The target is a DUF3168 domain-containing protein from Aeromicrobium.

Target sequence: MTSLVAAVDFMIADLKELEYDGQPLRVTPRLEDVQPPCVWVALESIDHLSAVGEMTLRLFLIAPAMDEYRALKVLGPLLDQVLTVVSPTEATTVVGISPTNQLRDLAALRVTTTVVT

Starting nanobody, numbered sequentially along the chain: QVQLQESGGGLVQPGGSLRLSCAASGFTFSDAVMRWYRQAPGEEREFVAFISRDGSRTNYADSVKGRFTISRDNGKNTLYLQMNSLKPEDTAVYFCVARGKNYVLSWGQGTQVTVSS

Modelled complex:
């Protein structure tokens, strides 16, 4: 059985092959370590309704604190990069997140993918 | 089941070139990121190169930058490694590795590359 941490770590490893603005993409499994622009990888759910386990991962592509339109200029290119390593299983949605290490809510995109064990 | 078969290895003189191929089956190749690793006798496996799902992003170990080129043909389910300016220290068994939605790391059986006079 693949550990839950391994699924998250494998996703992080693939995302860390990417760059943003000429620098390695910042990727973290911990909300308190968010440093935008970055990707936060979260395990959403585990589904055992079939003989094969299925884990849902949510990738939050997070912009620095800025107005909504300027955030899209950050998030668009970031999404383009992420999609080169991730095959989404749901529509990507616009969300806000409030990381504990940040002074305000941040604009983000939520990308969802599933991993089969 | 995932199957990966490397080919194209052989004996070559220093400064020579080889092109490795990795034929893939049993999974959706275009969903997978791919890597080449190598292992010399008595050594741990060493990362060589990475390519994103669509080929738009590539990364290389410092020791091979400028000499090796990773590429893929998603229409033929085949991964490639073009190796130029080969050196004796490139002597190793070369493996392709796939990670897709099933996130299980699948390794090929390897192809031997020997660089010597």
């Amino acid at each position: 059985m693949t550990s839950l941490v391994a699924a998250v770590d494998f996703m992080i490893a693939d995302l860390k092959e990417l760059e943003y603005d000429g620098q390695p993409l910042r990727v973290t499994p911990r909300l308190e370590d968010v440093q935008p622009p970055c990707v936060w990888v979260a395990l959403e759910s585990i589904d055992h309704l079939s003989a094969v386990g299925e884990m849902t991962l949510r990738l939050f592509l997070i912009a620095p604190a800025m107005d909504e339109y300027r955030a899209l200029k950050v998030l668009g290119p970031l999404l383009d990069q992420v999609l080169t390593v991730v095959s989404p299983t749901e529509a990507t949605t616009v969300v806000g997140i409030s990381p504990t290490n940040q002074l305000r809510d941040l604009a983000a995109l939520r990308v969802t993918t599933t991993v089969v064990t | 089941q995932v199957q990966l078969q490397e080919s194209g290895g052989g004996l070559v003189q220093p400064g020579g070139s080889l092109r490795l191929s990795c034929a893939a089956s049993g999974f959706t190749f275009s969903d997978a990121v791919m890597r080449w690793y190598r292992q010399a006798p008595g050594e741990e496996r060493e990362f060589v190169a990475f390519i994103s799902r669509d080929g738009s992003r590539t990364n290389y170990a410092d020791s091979v930058k400028g000499r090796f080129t990773i590429s893929r043909d998603n229409g033929k389910n085949t991964l490639y490694l073009q190796m130029n300016s080969l050196k004796p220290e490139d002597t190793a068994v070369y493996f392709c590795v796939a990670r897709g939605k099933n996130y299980v790391l699948s390794w090929g059986q390897g192809t031997q590359v020997t660089v010597s006079s």

All structures and outcomes here are computed rather than measured, with each mutation's effect inferred from how a structure prediction model rates the interface.

## Step 1: Position 31

Q: What happens when the binder's aspartate 31, in CDR1, is mutated to asparagine?

A: The design is much less likely to bind, by the model. Either side chain only grazes target Ser87, and binder Asp54 loses its contact with target Thr84. These small differences do not explain so large a drop.

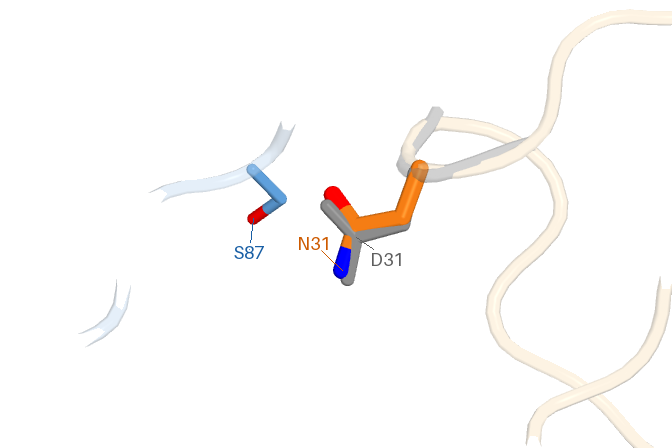
Aspartate 31 to asparagine beside target Ser87, with the old side chain gray, the new one orange and target residues blue. These views use one predicted model apiece and draw its polar contacts as dashes; the discussion ignores those that don't recur across predictions.

## Step 2: Positions 52, 53 and 54

Q: How does CDR2 take serine 52 to arginine, arginine 53 to alanine and aspartate 54 to threonine?

A: The combination is predicted to be severely damaging. All three original residues rest against target Thr84, and Arg53 also hydrogen-bonds to the target backbone at Leu83, Thr84 and Val86. The variant cannot be placed reliably, and no single mutation can be blamed.

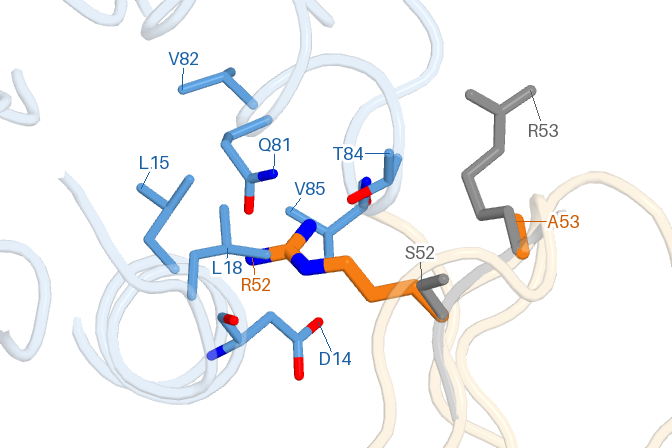
Serine 52 to arginine and arginine 53 to alanine, with target Leu18, Gln81, Thr84 and Val85.

## Step 3: Position 35

Q: What about arginine 35 to glycine, in CDR1?

A: The calculation strongly disfavors it. Arg35 forms salt bridges with Asp14 and Glu17, acidic neighbors on a target helix. Glycine has no side chain to pair with them, which probably explains why the model finds no convincing binding position.

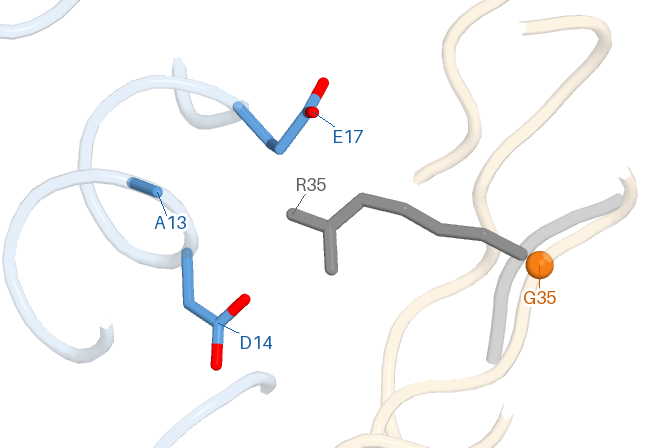
Arginine 35 to glycine, with target Ala13, Asp14 and Glu17.

## Step 4: Position 53

Q: How does arginine 53 to isoleucine fare?

A: It is inferior by the score. Isoleucine keeps the main-chain hydrogen bond with target Thr84 and still touches Thr84 and Val85. It loses the bonds to the target backbone at Leu83 and Val86, and the contact with Ser87. This patch seems to reward a long side chain that donates hydrogen bonds.

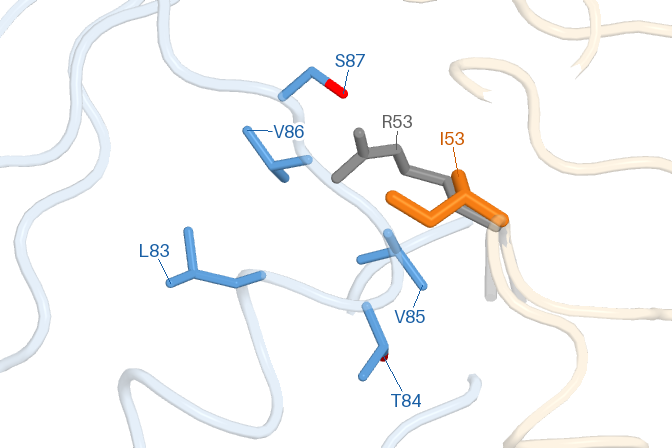
Arginine 53 to isoleucine, with target Leu83 through Ser87.

## Step 5: Positions 33, 57 and 103

Q: What follows from valine 33 to isoleucine in CDR1, arginine 57 to asparagine in CDR2 and tyrosine 103 to isoleucine in CDR3?

A: The design is more likely to bind, by the model, and replaces the starting sequence as the incumbent, the best so far. The larger Ile33 keeps target Val85 and also reaches Asp14. Asn57 stays against target Leu18, trading arginine's salt bridge with Glu19 and bond to the Glu17 backbone for hydrogen bonds to Gln81 and Thr84.

Ile103 only brushes target Val116, whereas tyrosine lay against Ala7, Phe10, Met55 and Thr117. Elsewhere, binder Arg53 gains a hydrogen bond to target Ser87, and binder Lys101 meets Ser87 and Thr89. The credit cannot be divided among the mutations.

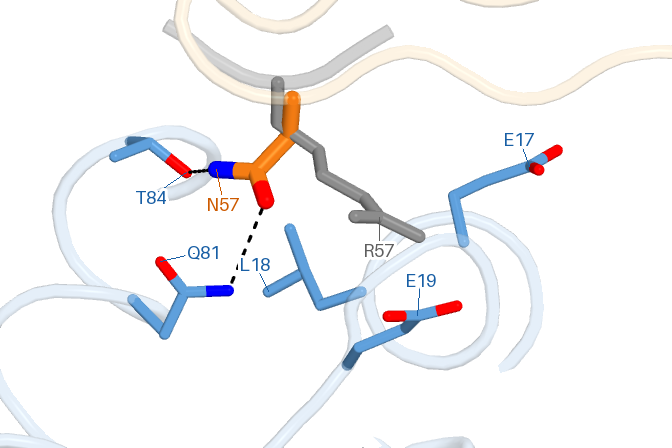
Arginine 57 to asparagine, with target Glu17, Leu18, Glu19, Gln81 and Thr84.

## Step 6: Positions 50, 53 and 105

Q: What comes of phenylalanine 50 to leucine and arginine 53 to phenylalanine in CDR2, with leucine 105 to proline in CDR3?

A: This set is heavily disfavored by the calculation. In the incumbent, Phe50 lies against target Glu17, Arg53 bonds along the target's Leu83 to Ser87 stretch, and Leu105 has no stable partner. A phenyl ring cannot supply arginine's hydrogen bonds, but with no dependable pose the cause stays open.

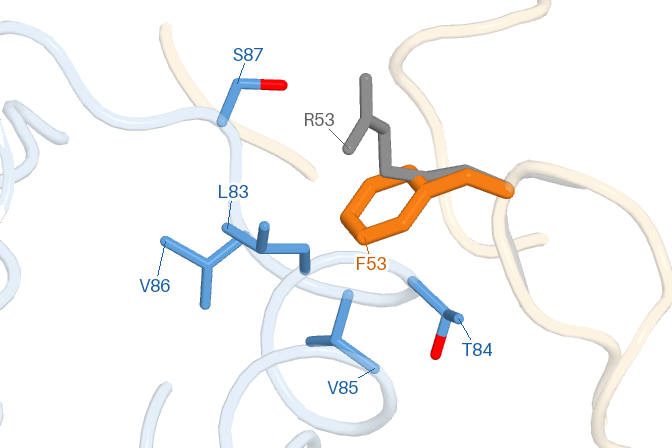
Arginine 53 to phenylalanine, with target Leu83 through Ser87.

## Step 7: Position 50

Q: And phenylalanine 50 to leucine by itself?

A: By the score it is far inferior, and the binder's placement is uncertain. This mutation alone could account for the previous result. The flat ring may cover target Glu17 in a way that a smaller, branched side chain cannot.

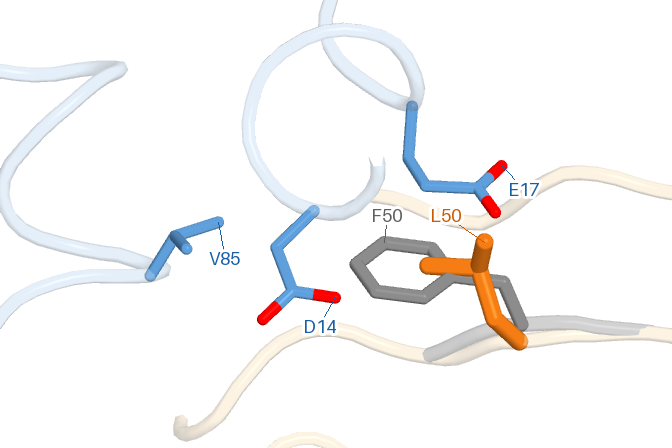
Phenylalanine 50 to leucine, with target Asp14, Glu17 and Val85.

## Step 8: Positions 53, 56 and 59

Q: How does CDR2 respond to arginine 53 to tryptophan, serine 56 to valine and asparagine 59 to arginine?

A: The model makes binding much less likely. Trp53 bonds to the target backbone at Leu83 and Thr84 but loses Val85, Val86 and Ser87. Val56 gives up serine's faint touch on target Thr84. Arg59 turns a hydrogen bond with target Glu17 into a salt bridge, so a new charge pair does not guarantee a better design.

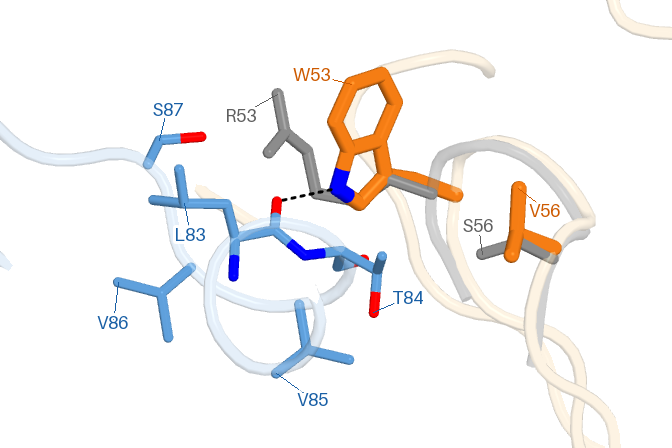
Arginine 53 to tryptophan and serine 56 to valine, with target Leu83 through Ser87.

## Step 9: Positions 52, 53 and 57

Q: What is the effect of serine 52 to alanine, arginine 53 to isoleucine and asparagine 57 to alanine?

A: It is predicted to be very damaging. Each mutation removes a polar side chain from around target Thr84, including the amide that bonded to Gln81 and Thr84. No trustworthy pose emerges. Ile53 was already unfavorable alone, while the alanines' share is unknown.

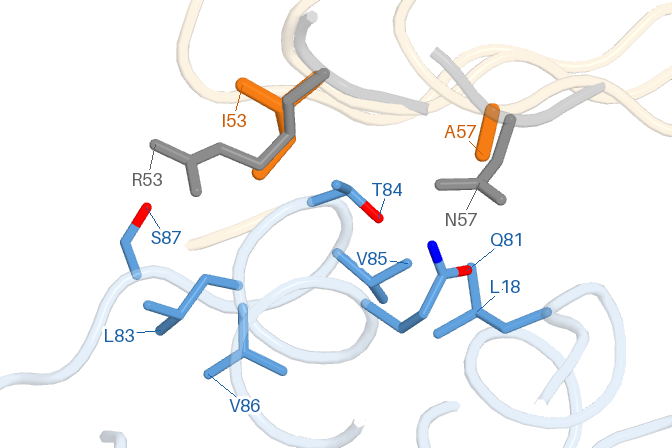
Arginine 53 to isoleucine and asparagine 57 to alanine, with target Leu18, Gln81 and Leu83 through Ser87.

## Step 10: Positions 50, 53 and 57

Q: What about phenylalanine 50 to glutamine, arginine 53 to asparagine and asparagine 57 to arginine?

A: The variant is far inferior by the score, and its pose is unresolved. It removes the ring over target Glu17 and shortens the side chain that reached target Val86 and Ser87. Arg57 was accommodated in the starting design, so the other mutations are likelier causes.

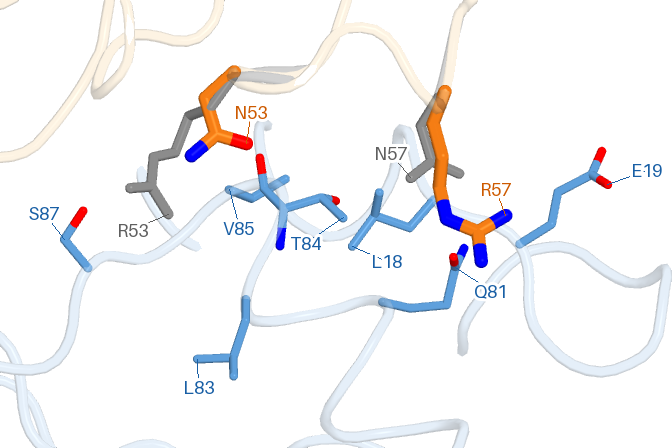
Asparagine 57 to arginine and arginine 53 to asparagine, with target Leu18, Gln81, Thr84 and Ser87.

## Step 11: Position 35

Q: How does arginine 35 to lysine compare?

A: Lysine is strongly disfavored by the calculation. It keeps the salt bridge with target Asp14 but loses Glu17. Positive charge alone seems insufficient: arginine's broad guanidinium group can span both acids, while lysine ends in a compact amino group.

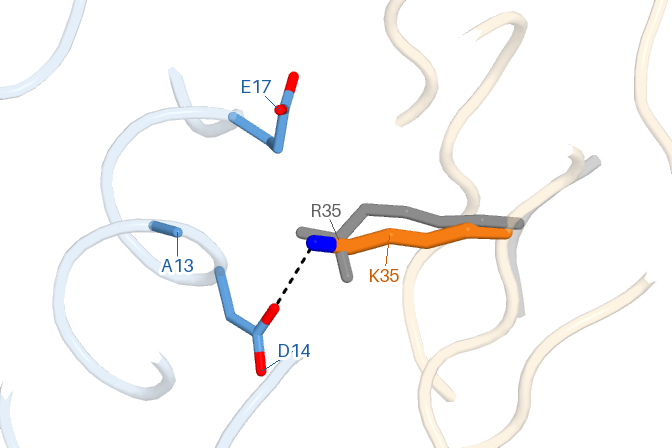
Arginine 35 to lysine, with target Ala13, Asp14 and Glu17.

## Step 12: Position 101

Q: What does lysine 101 to glutamine do in CDR3?

A: It is predicted to be tolerated, with about the same result, and the incumbent keeps its lysine. Glutamine still touches target Ser87 but loses Thr89, and binder Val104 leaves target Val116. Lysine had no salt bridge here, so its charge appears dispensable.

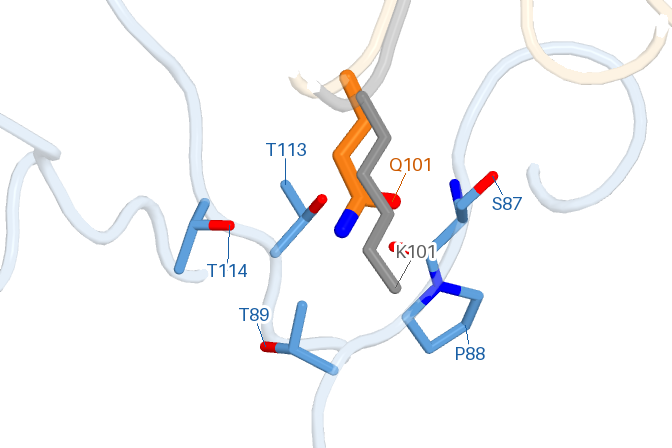
Lysine 101 to glutamine, with target Ser87, Pro88, Thr89, Thr113 and Thr114.

## Step 13: Position 52

Q: What happens with serine 52 to leucine?

A: The design becomes far less likely to bind, by the model, with no reliable pose. Serine sits against target Thr84, where leucine may be too bulky or may lack a useful hydroxyl. The earlier arginine and alanine variants fit either reading, since both carried other mutations.

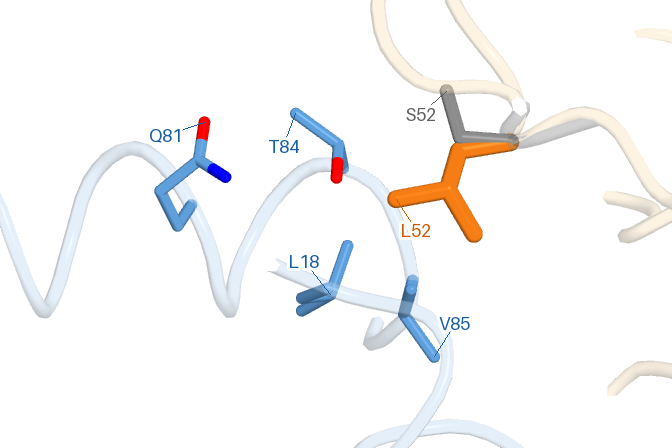
Serine 52 to leucine, with target Leu18, Gln81, Thr84 and Val85.

## Step 14: Position 35

Q: And arginine 35 to serine?

A: The prediction is severe damage, with no settled pose. Serine is polar but short and uncharged, so it presumably cannot replace the salt bridges to target Asp14 and Glu17.

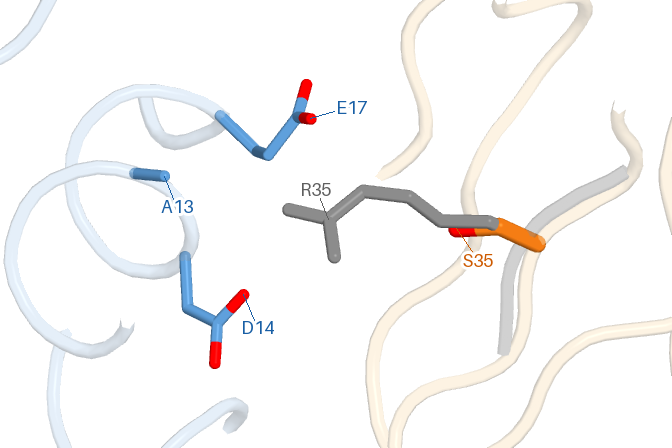
Arginine 35 to serine, with target Ala13, Asp14 and Glu17.

## Step 15: Position 54

Q: How does aspartate 54 to arginine turn out?

A: The calculation disfavors it sharply and cannot place the binder with confidence. Asp54 merely rests on target Thr84, which does little to explain the drop. Added bulk or reversed charge beside binder Arg53 might disturb the loop.

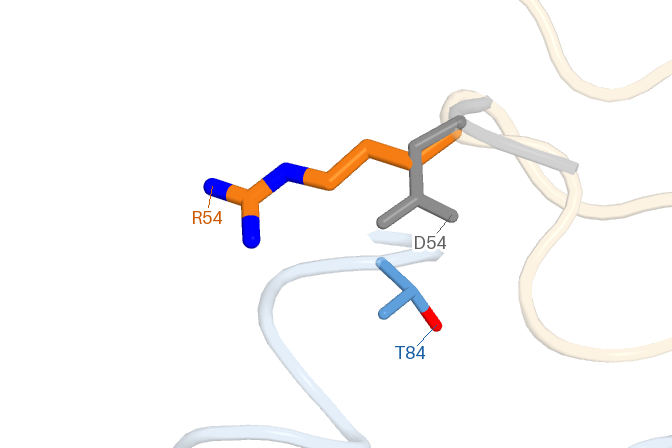
Aspartate 54 to arginine, with target Thr84.

## Step 16: Positions 35, 54 and 104

Q: What results from arginine 35 to proline, aspartate 54 to asparagine and, in CDR3, valine 104 to phenylalanine?

A: The design is greatly inferior by the score, and its placement is doubtful. The original residues met target Asp14 and Glu17, Thr84, and Val116, respectively. Given the other Arg35 replacements, losing its salt bridges could suffice, so little is learned about Asn54 or Phe104.

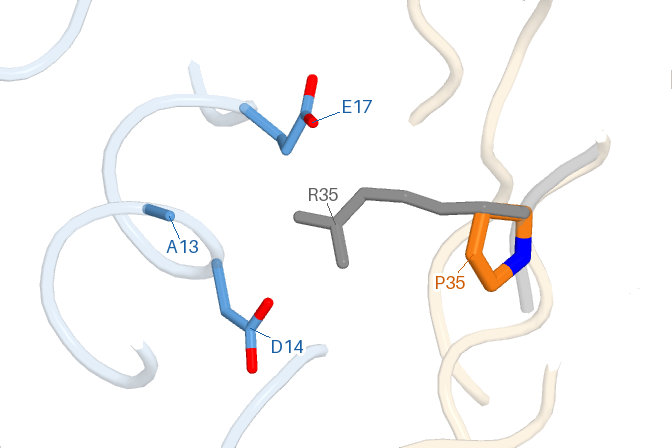
Arginine 35 to proline, with target Ala13, Asp14 and Glu17.

## Step 17: Position 105

Q: What does leucine 105 to proline do on its own?

A: It is predicted to be advantageous and joins the incumbent. Leucine had no lasting contact, whereas proline settles against target Val116 and Thr117. Binder Asn102 gains a hydrogen bond to target Thr114, and binder Asp31 and Lys101 bond to target Ser87 in place of Arg53. Proline's rigid ring may hold CDR3 in a suitable shape, a benefit apparently masked in step 6.

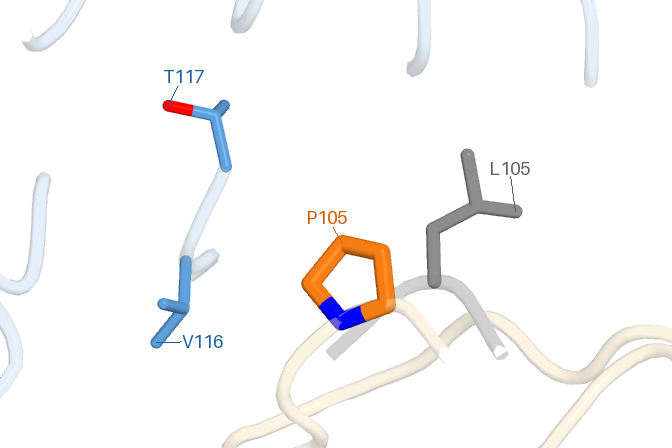
Leucine 105 to proline, with target Val116 and Thr117.

## Step 18: Position 102

Q: What about asparagine 102 to leucine, in CDR3?

A: The calculation favors it, and it is carried forward. Leucine trades the hydrogen bond to target Thr114 for nonpolar contact with Val116. Binder Lys101 now pairs its backbone with that valine's, and binder Ile103 reaches target Ala6 and Ala7, though the new bonds to Ser87 disappear. A hydrophobic side chain seems to seat CDR3 better along this target strand.

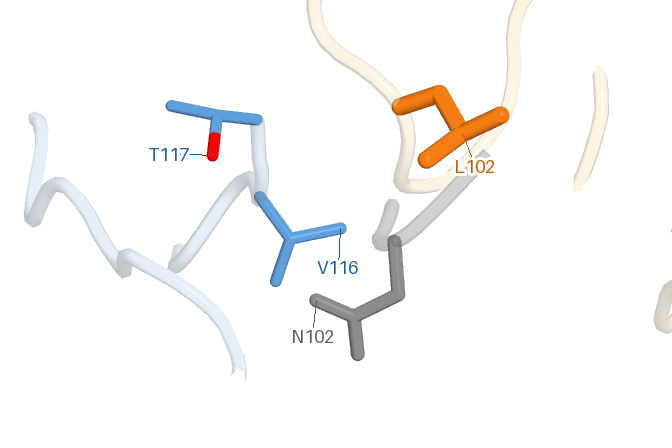
Asparagine 102 to leucine, with target Val116 and Thr117.

## The resulting design

The best design overall carries Ile33, Asn57, Leu102, Ile103 and Pro105. By the model, it is far more likely to bind than the starting nanobody, and its interface is confidently predicted.

Final sequence: QVQLQESGGGLVQPGGSLRLSCAASGFTFSDAIMRWYRQAPGEEREFVAFISRDGSNTNYADSVKGRFTISRDNGKNTLYLQMNSLKPEDTAVYFCVARGKLIVPSWGQGTQVTVSS

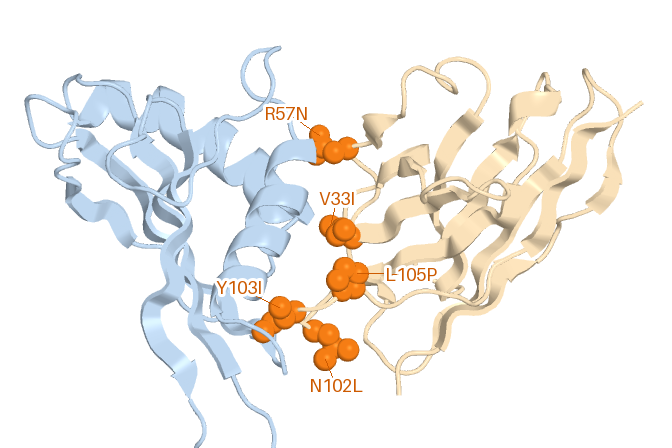
The whole final complex, with the target pale blue, the binder pale orange and the side chains that differ from the start as orange spheres.

## What this target wants

At the target's acidic Asp14 and Glu17, the predictions favor binder Arg35 bridging both, with the aromatic Phe50 against Glu17. Binder Arg99 and Asn59 add polar contacts there, though neither was tested alone.

Around target Thr84, they favor the small, polar Ser52, the acidic Asp54 and the long Arg53, which bonds to the target backbone. Binder Asn57 and Ile33 fit alongside, but arrived only in combination.

At the nonpolar patch around target Phe10 and Val116, they favor a hydrophobic CDR3. In the final model, binder Leu102 covers Val116, Pro105 rests on Phe10, and Ile103 spreads across Ala6, Ala7, Phe10, Met55 and the last strand. Binder Lys101 and Ile103 bond to Val116 through their backbones.

The predictions argue against replacing binder Arg35 or Arg53, shrinking Phe50, or crowding positions 52 and 54. Even conservative swaps, such as lysine at 35 or asparagine at 31, are predicted to be very damaging.